# Mutating a minibinder against a NUDIX hydrolase

The target is a NUDIX hydrolase from Nocardioidaceae.

Target sequence: MPYTSAFPPFAVTVDMVVLADAGRQVLLVRRGGPPYEGSLALPGGFVEIDESLDAAARRELAEETGVDISKVPIAQVGAYGEPDRDPRGRTVSIAYVALLDQVVEATAGDDAAAAGWHRVEELDEARLAFDHARILADAMHR

Starting binder sequence: MTYEEMLALIERFRGHFLEPNVAFHQEIVRMLLAGEPIDKDNARQLERFRRRLEALDREDRAR

Predicted complex (target, then binder):
């Protein structure tokens, strides 16, 4: 175990805002279990100990949705670190955004119940897990 | 430790955690008792939580 701490640990996650159709559609997954089971969420997950943030964002997107953006520029939206944002534990998320010209096929990974494109203007913010509605809103204003 | 033992430790040491953390881990353990699958992220977080409970239990018994 190359890293240990005498202090309570933080976990780091990444979340990926993938937009298409001039920002009118966003790629979301449906959560298959707690927390927020059944809610929509941005594709994302925990950063591995030896993994860069950018690599984690691209990897989680591909694992959860099958969408490969290895050749698409991404930009960092921000860091989201409210102490109670994630009931699993103390977690900071680093959010990224990418813009595709058009929607592409998405297929849910093993842990997600569904993956697909949603029209941003039709989204009910209450359906989004964690603080993902705020992340999406921030990404839309870049 | 068994899942029933873990639930007991969660109750015993709940004052060491935020209430949403307690509720989340209780839900995950109850799913496992019912034979329901959990995803890899939740399994990883539950293992970290289990280690924390064991440490608290060891400290408590050392008093």
């Amino acid at each position: 175990m190359p890293y240990t701490s005498a202090f309570p640990p933080f976990a780091v996650t990444v979340d990926m805002v993938v937009l298409a159709d001039a920002g009118r559609q966003v790629l979301l997954v449906r959560r298959g279990g707690p927390p927020y089971e059944g809610s929509l969420a941005l594709p994302g997950g925990f950063v591995e100990i030896d993994e860069s943030l950018d690599a984690a964002a691209r990897r989680e997107l591909a694992e959860e949705t099958g969408v490969d953006i290895s050749k698409v520029p991404i930009a960092q939206v921000g860091a989201y670190g409210e102490p109670d944002r994630d009931p699993r534990g103390r977690t900071v998320s680093i959010a990224y955004v990418a813009l595709l010209d058009q929607v592409v096929e998405a297929t849910a990974g093993d842990d997600a119940a569904a993956a697909g494109w949603h029209r941003v203007e039709e989204l009910d913010e209450a359906r989004l897990a964690f603080d993902h509605a705020r992340i999406l809103a921030d990404a839309m204003h870049r | 430790m068994t899942y029933e033992e873990m639930l007991a430790l969660i109750e015993r040491f709940r004052g060491h955690f935020l209430e949403p953390n307690v509720a989340f881990h209780q839900e995950i353990v109850r799913m496992l008792l019912a034979g329901e699958p959990i995803d890899k992220d939740n399994a990883r977080q539950l293992e970290r939580f289990r280690r924390r409970l064991e440490a608290l239990d060891r400290e408590d018994r050392a008093r």

Every structure and binding effect here comes from prediction, not from a laboratory test.

## Helices 2 and 3 against the target's loops

Q: How would you characterise the impact of N21Q+A55Q on the bound state?

A: It is predicted to be unaltered, so the start remains the working design. Binder N21 hydrogen-bonds to the backbone of target P87, whereas the longer glutamine rests against target G89. Position 55 makes no steady contact either way.

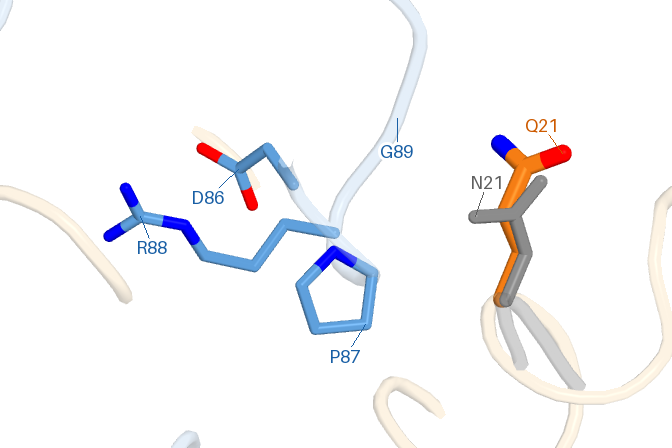
N21Q beside target P87, R88 and G89, with the old side chain gray, the new one orange and the target's residues blue. Dashes in these pictures mark polar contacts in a single prediction; a bond that most other predictions lack is treated as absent in the text.

Q: What does P20R+D39S do to binding?

A: Nothing notable is predicted, and neither mutation is kept. Binder R20 retains the proline's contact with target P87 and adds a hydrogen bond to the target's D84 backbone, without evident benefit. Serine, like aspartate, lies against target D111.

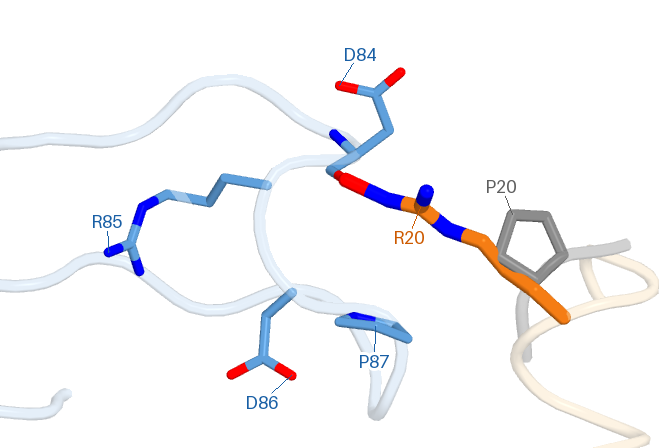
P20R with target D84 and P87.

Q: Is P20R+Q45F+A55Q a stronger binder, a weaker one, or no change?

A: A much stronger binder in the prediction, and the new working design. Binder Q45 touches target F46 and R88; phenylalanine also reaches target A11 and G89, plausibly filling a nonpolar patch. Binder R20 and Q55 bond to the backbone at target D84 and A6, respectively. P20R and A55Q have each appeared in neutral variants, so Q45F is the likeliest contributor, though it is not isolated.

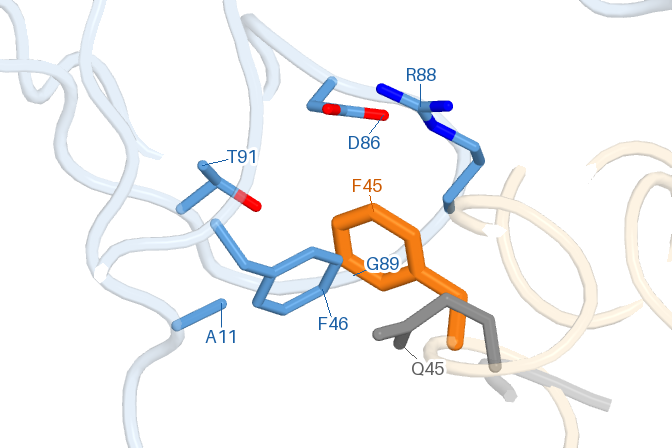
Q45F among target A11, F46, R88 and G89.

Q: Verdict on N21Y+M31Y+Q55Y?

A: Predicted neutral, and not kept. Binder Y21 trades a backbone bond at target P87 for bonds at target P83 and R90. Binder Y31 covers target P34 as methionine does, and binder Y55 replaces a hydrogen bond to target A6 with packing. The rings apparently fit without adding anything overall.

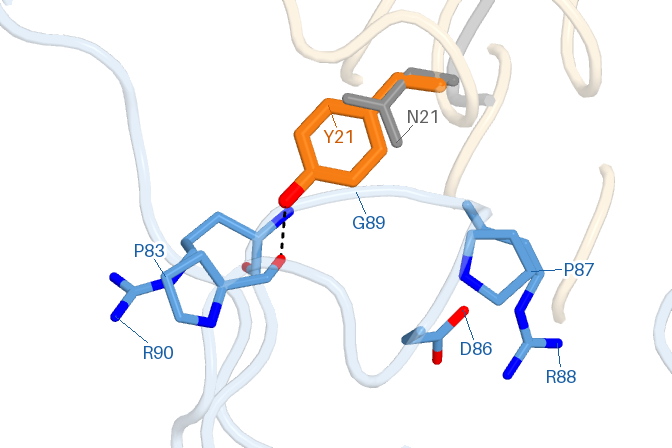
N21Y near target P83, P87, G89 and R90.

## Around target F46 and the prolines

Q: Is M31Q+D41E+R44Q stronger or weaker than the working design?

A: Far weaker, by prediction, and it is dropped. Binder Q44 still touches target F46 but lacks the arginine's salt bridge to target E48, and binder Q31 only grazes target P34, where methionine packs. These losses may outweigh the new salt bridge from binder E41 to target R88.

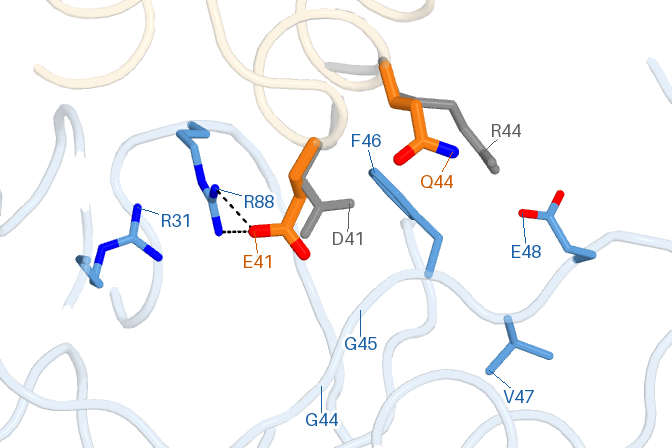
D41E+R44Q around target F46, E48 and R88.

Q: Does binding survive F24L+R52E+Q55L intact?

A: No, it is predicted to weaken, so the working design stands. Binder L24 keeps the phenylalanine's contacts with target P35 and R88 and also touches target P34 and P87. The likelier trouble is in the binder's helix 3, where position 52 leaves target P8 and position 55 loses its bond to target A6.

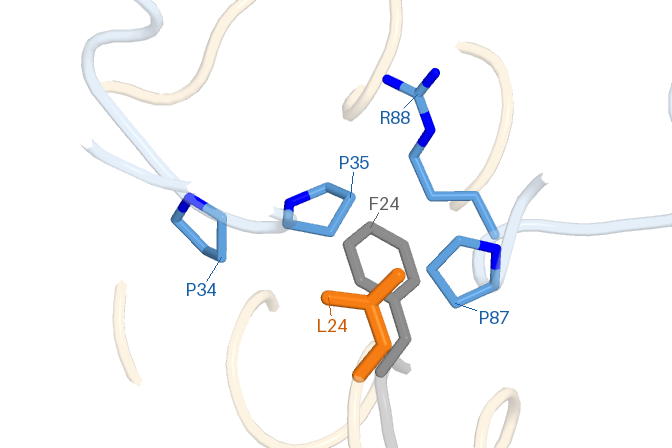
F24L with target P34, P35, P87 and R88.

Q: How does L33I+D39S+R48M affect the bound state?

A: It is predicted to be stabilised, and all three mutations enter the working design. Binder R48 bonds to the backbone of target P9 and F10 while touching target A11 and F46. Methionine gives up the bonds and packs against target P9, A11 and F46, a nonpolar surface that may suit an uncharged chain. Binder S39 stays on target D111, and position 33 has no steady contact. R48M is the plausible contributor, but it is not tested alone.

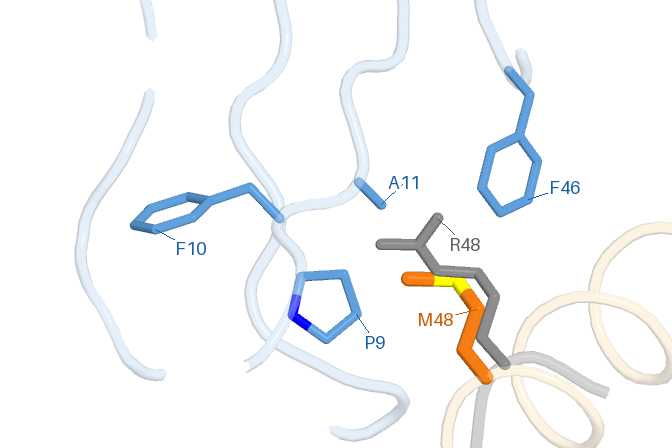
R48M beside target P9, F10, A11 and F46.

Q: What does F24L+S39T+R52K do to binding?

A: It greatly weakens predicted binding and is discarded. In the working design, binder F24 sits among target P34, P35, P87 and R88, binder S39 meets target D111, and binder R52 meets target P8. The variant cannot be placed reliably on the target, so contacts cannot explain the result.

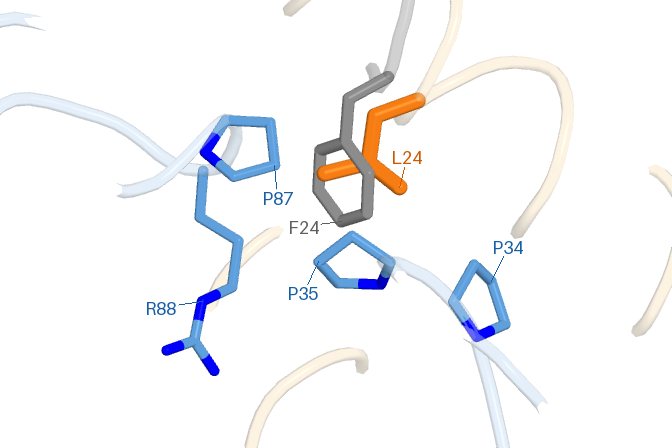
F24L with target P34, P35, P87 and R88.

Q: Where does L18F+N21D+F45L belong: stronger, weaker, or no change?

A: Much weaker in the model, and not kept. Its bound position is too uncertain to read. Binder L18 normally touches target D84, and binder N21 bonds to target P87. Leucine at 45 may cover the patch around target F46 less well than phenylalanine, but that is conjecture.

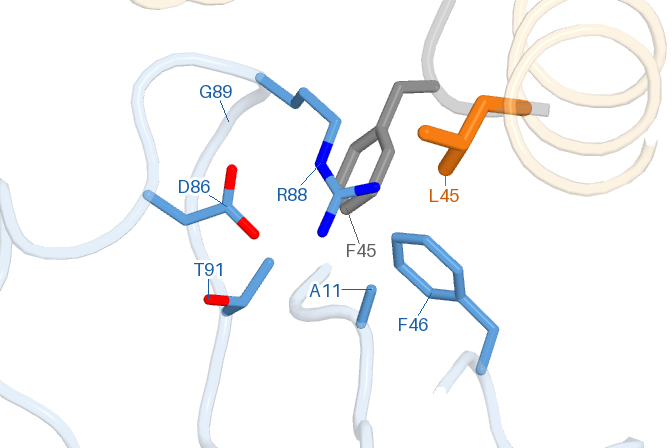
F45L among target A11, F46, R88 and G89.

## Charged and polar side chains along the interface

Q: Verdict on E27R+R51A?

A: Neutral as computed, leaving the working design unchanged. Binder R27 packs against target P34 as glutamate does and adds a salt bridge to target E37, perhaps too exposed to water to help. Binder position 51 has no steady contact before or after.

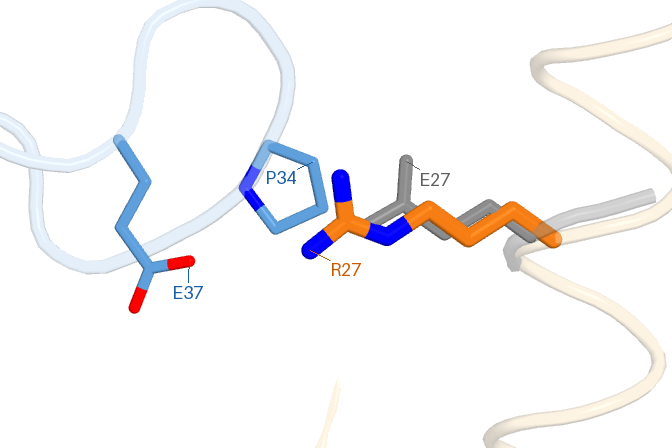
E27R with target P34 and E37.

Q: Which better describes K40R+M48R+Q55R, stronger or weaker than the working design?

A: Weaker, the prediction says, so it is set aside. Binder position 40 keeps its backbone bond to target D111. Binder R48 regains the bonds to target P9 and F10 but lacks methionine's contact with target F46, while binder R55 loses the bond to target A6. This fits a preference for methionine at 48 without proving it.

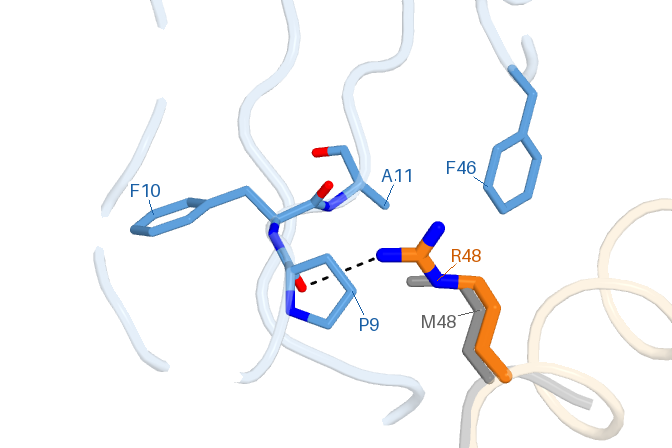
M48R beside target P9, F10, A11 and F46.

Q: Does binding survive E27K+D41G+R44V intact?

A: No, predicted binding falls sharply, and the variant is dropped. Binder K27 still meets target P34, but binder V44 cannot pair with target E48, and binder G41 all but loses target F46. Binder S39 and K40 also let go of target D111, perhaps because glycine loosens the start of helix 3.

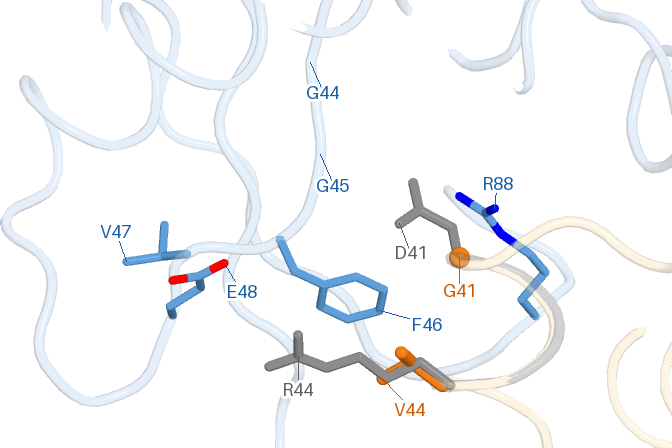
D41G+R44V around target G45, F46 and E48.

Q: How would you describe the impact of F24L+S39P+R44N on the bound state?

A: It is strongly destabilised in the prediction, and nothing is kept. Binder L24 and P39 preserve the contacts of the residues they replace. Binder N44 touches target F46 but forfeits the salt bridge to target E48, again a likely cost, which a new bridge from binder K40 to target E60 does not appear to repay.

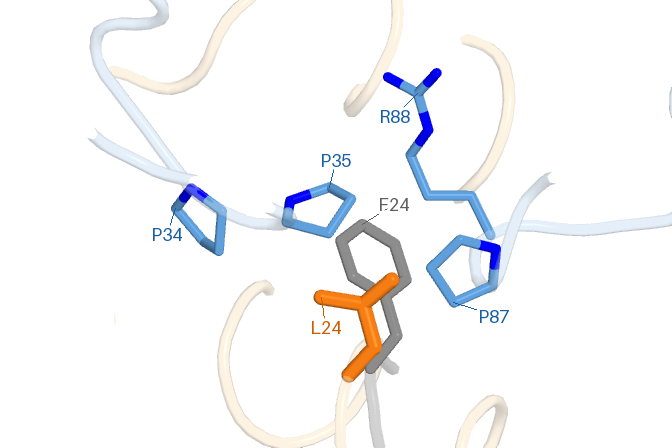
F24L with target P34, P35, P87 and R88.

## The target's proline loops and central strand

Q: What does R20F+F24A do to binding?

A: It weakens predicted binding, so the working design stays. Binder F20 still packs against target D84 and P87 but cannot make the arginine's hydrogen bonds to target Y36 and D84. Binder A24 retains only target P87, losing P34, P35 and R88; a methyl group is probably too small to span these loops.

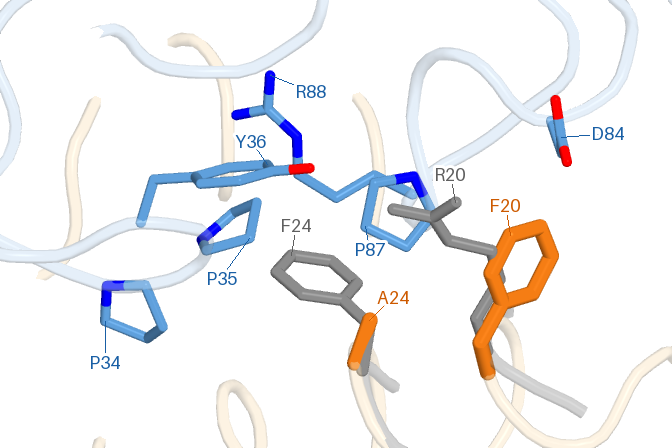
R20F+F24A with target P34, P35, Y36, D84, P87 and R88.

Q: Is D41N+R44E+F45L stronger, weaker, or no change?

A: Far weaker as modelled, and discarded. No dependable bound structure emerges. All three original side chains touch target F46, and glutamate at binder position 44 would be expected to repel target E48. Any benefit from removing the charge of binder D41 near target E64 is hidden.

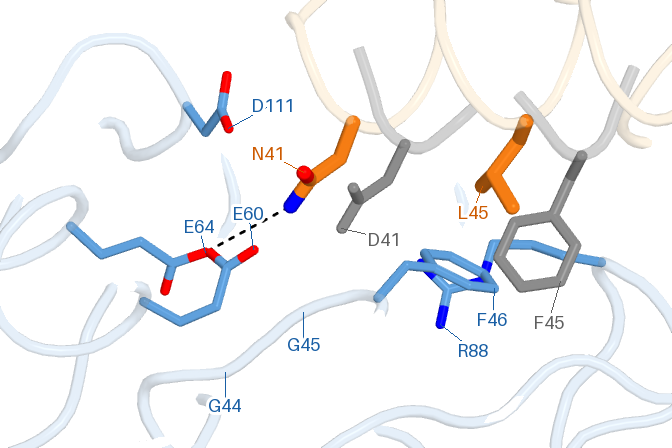
F45L+D41N near target F46, E64 and R88.

Q: Verdict on L18P+N21Q?

A: Predicted beneficial, and both mutations join the working design. Binder Q21 moves the backbone hydrogen bond from target P87 to R88 and packs against that residue. Binder P18 gives up the leucine's contact with target D84, though proline may stiffen the binder's loop. N21Q appeared earlier in a neutral variant, so the gain may depend on P18 or on the mutations adopted since.

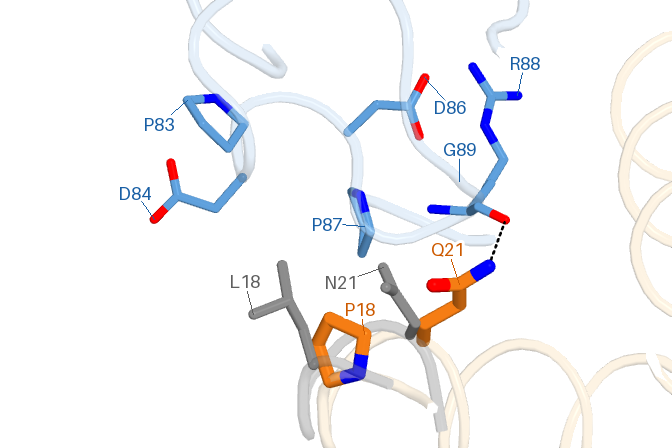
N21Q+L18P near target D84, P87 and R88.

Q: Is E27D+D41M+R52N stronger or weaker than the working design?

A: Weaker by prediction, and not adopted. The shorter binder D27 loses target P34, and binder N52 scarcely reaches target P8. Binder M41 packs against target G45 and F46 and removes a like charge near target E64, apparently without making up the difference.

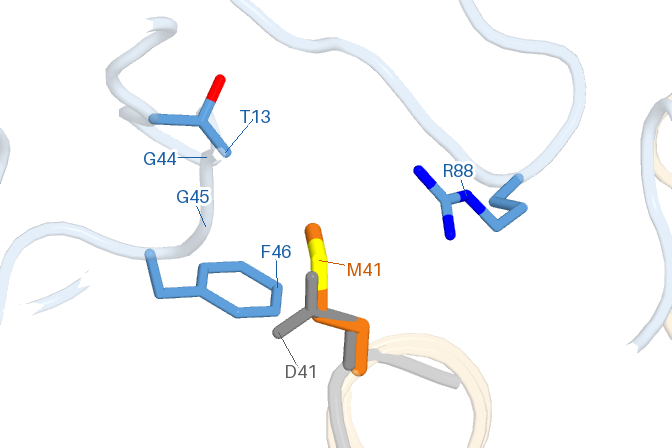
D41M beside target G45 and F46.

Q: Does binding survive F24L+Q55M intact?

A: Yes, it is predicted to hold, and the working design is unchanged. Binder L24 keeps target P34, P35 and R88 and adds P87. Binder M55 packs against target A6 in place of a hydrogen bond, and binder R20 loses its bond to target Y36. Leucine seems tolerable at 24, so the earlier losses with F24L probably involve its companion mutations.

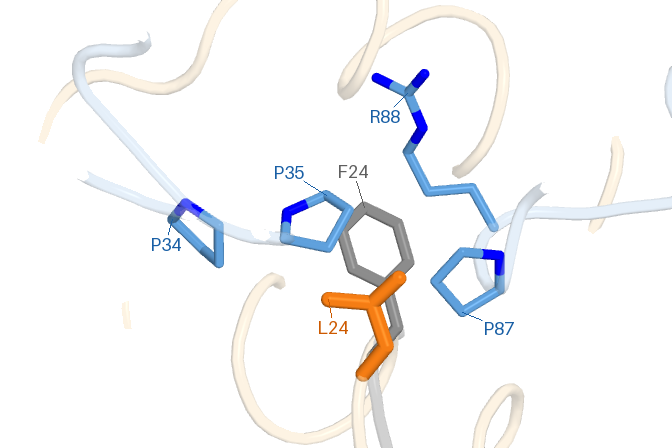
F24L with target P34, P35, P87 and R88.

## What this target wants from a binder

The best design carries L18P+P20R+N21Q+L33I+D39S+Q45F+R48M+A55Q and is predicted to bind far better than the start, with a confidently modelled interface.

Final binder sequence: MTYEEMLALIERFRGHFPERQVAFHQEIVRMLIAGEPISKDNARFLEMFRRRLEQLDREDRAR

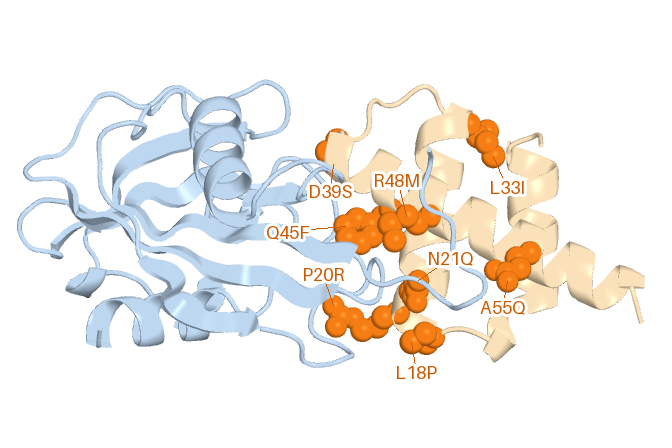
The whole final complex, with the target pale blue, the binder pale orange and side chains that differ from the start as orange spheres.

The predictions favor a nonpolar centre on the binder's helix 3: phenylalanine at 45 and methionine at 48, against target A11 and F46. Beside them, they favor arginine at 44, paired with target E48.

On helix 2, they favor a sizeable hydrophobic side chain at 24 for target P34, P35 and R88, and enough length at 27 and 31 to reach target P34. Binder R20, Q21, H25 and N42 supply hydrogen bonds to the target's loops, while position 55 accepts several kinds of side chain.

The predictions argue against replacing binder D41, R44, F45 or R52, or shrinking F24 to alanine. Every variant that does so fares worse, although each also carries other mutations. An added salt bridge or hydrogen bond is no guarantee of better predicted binding.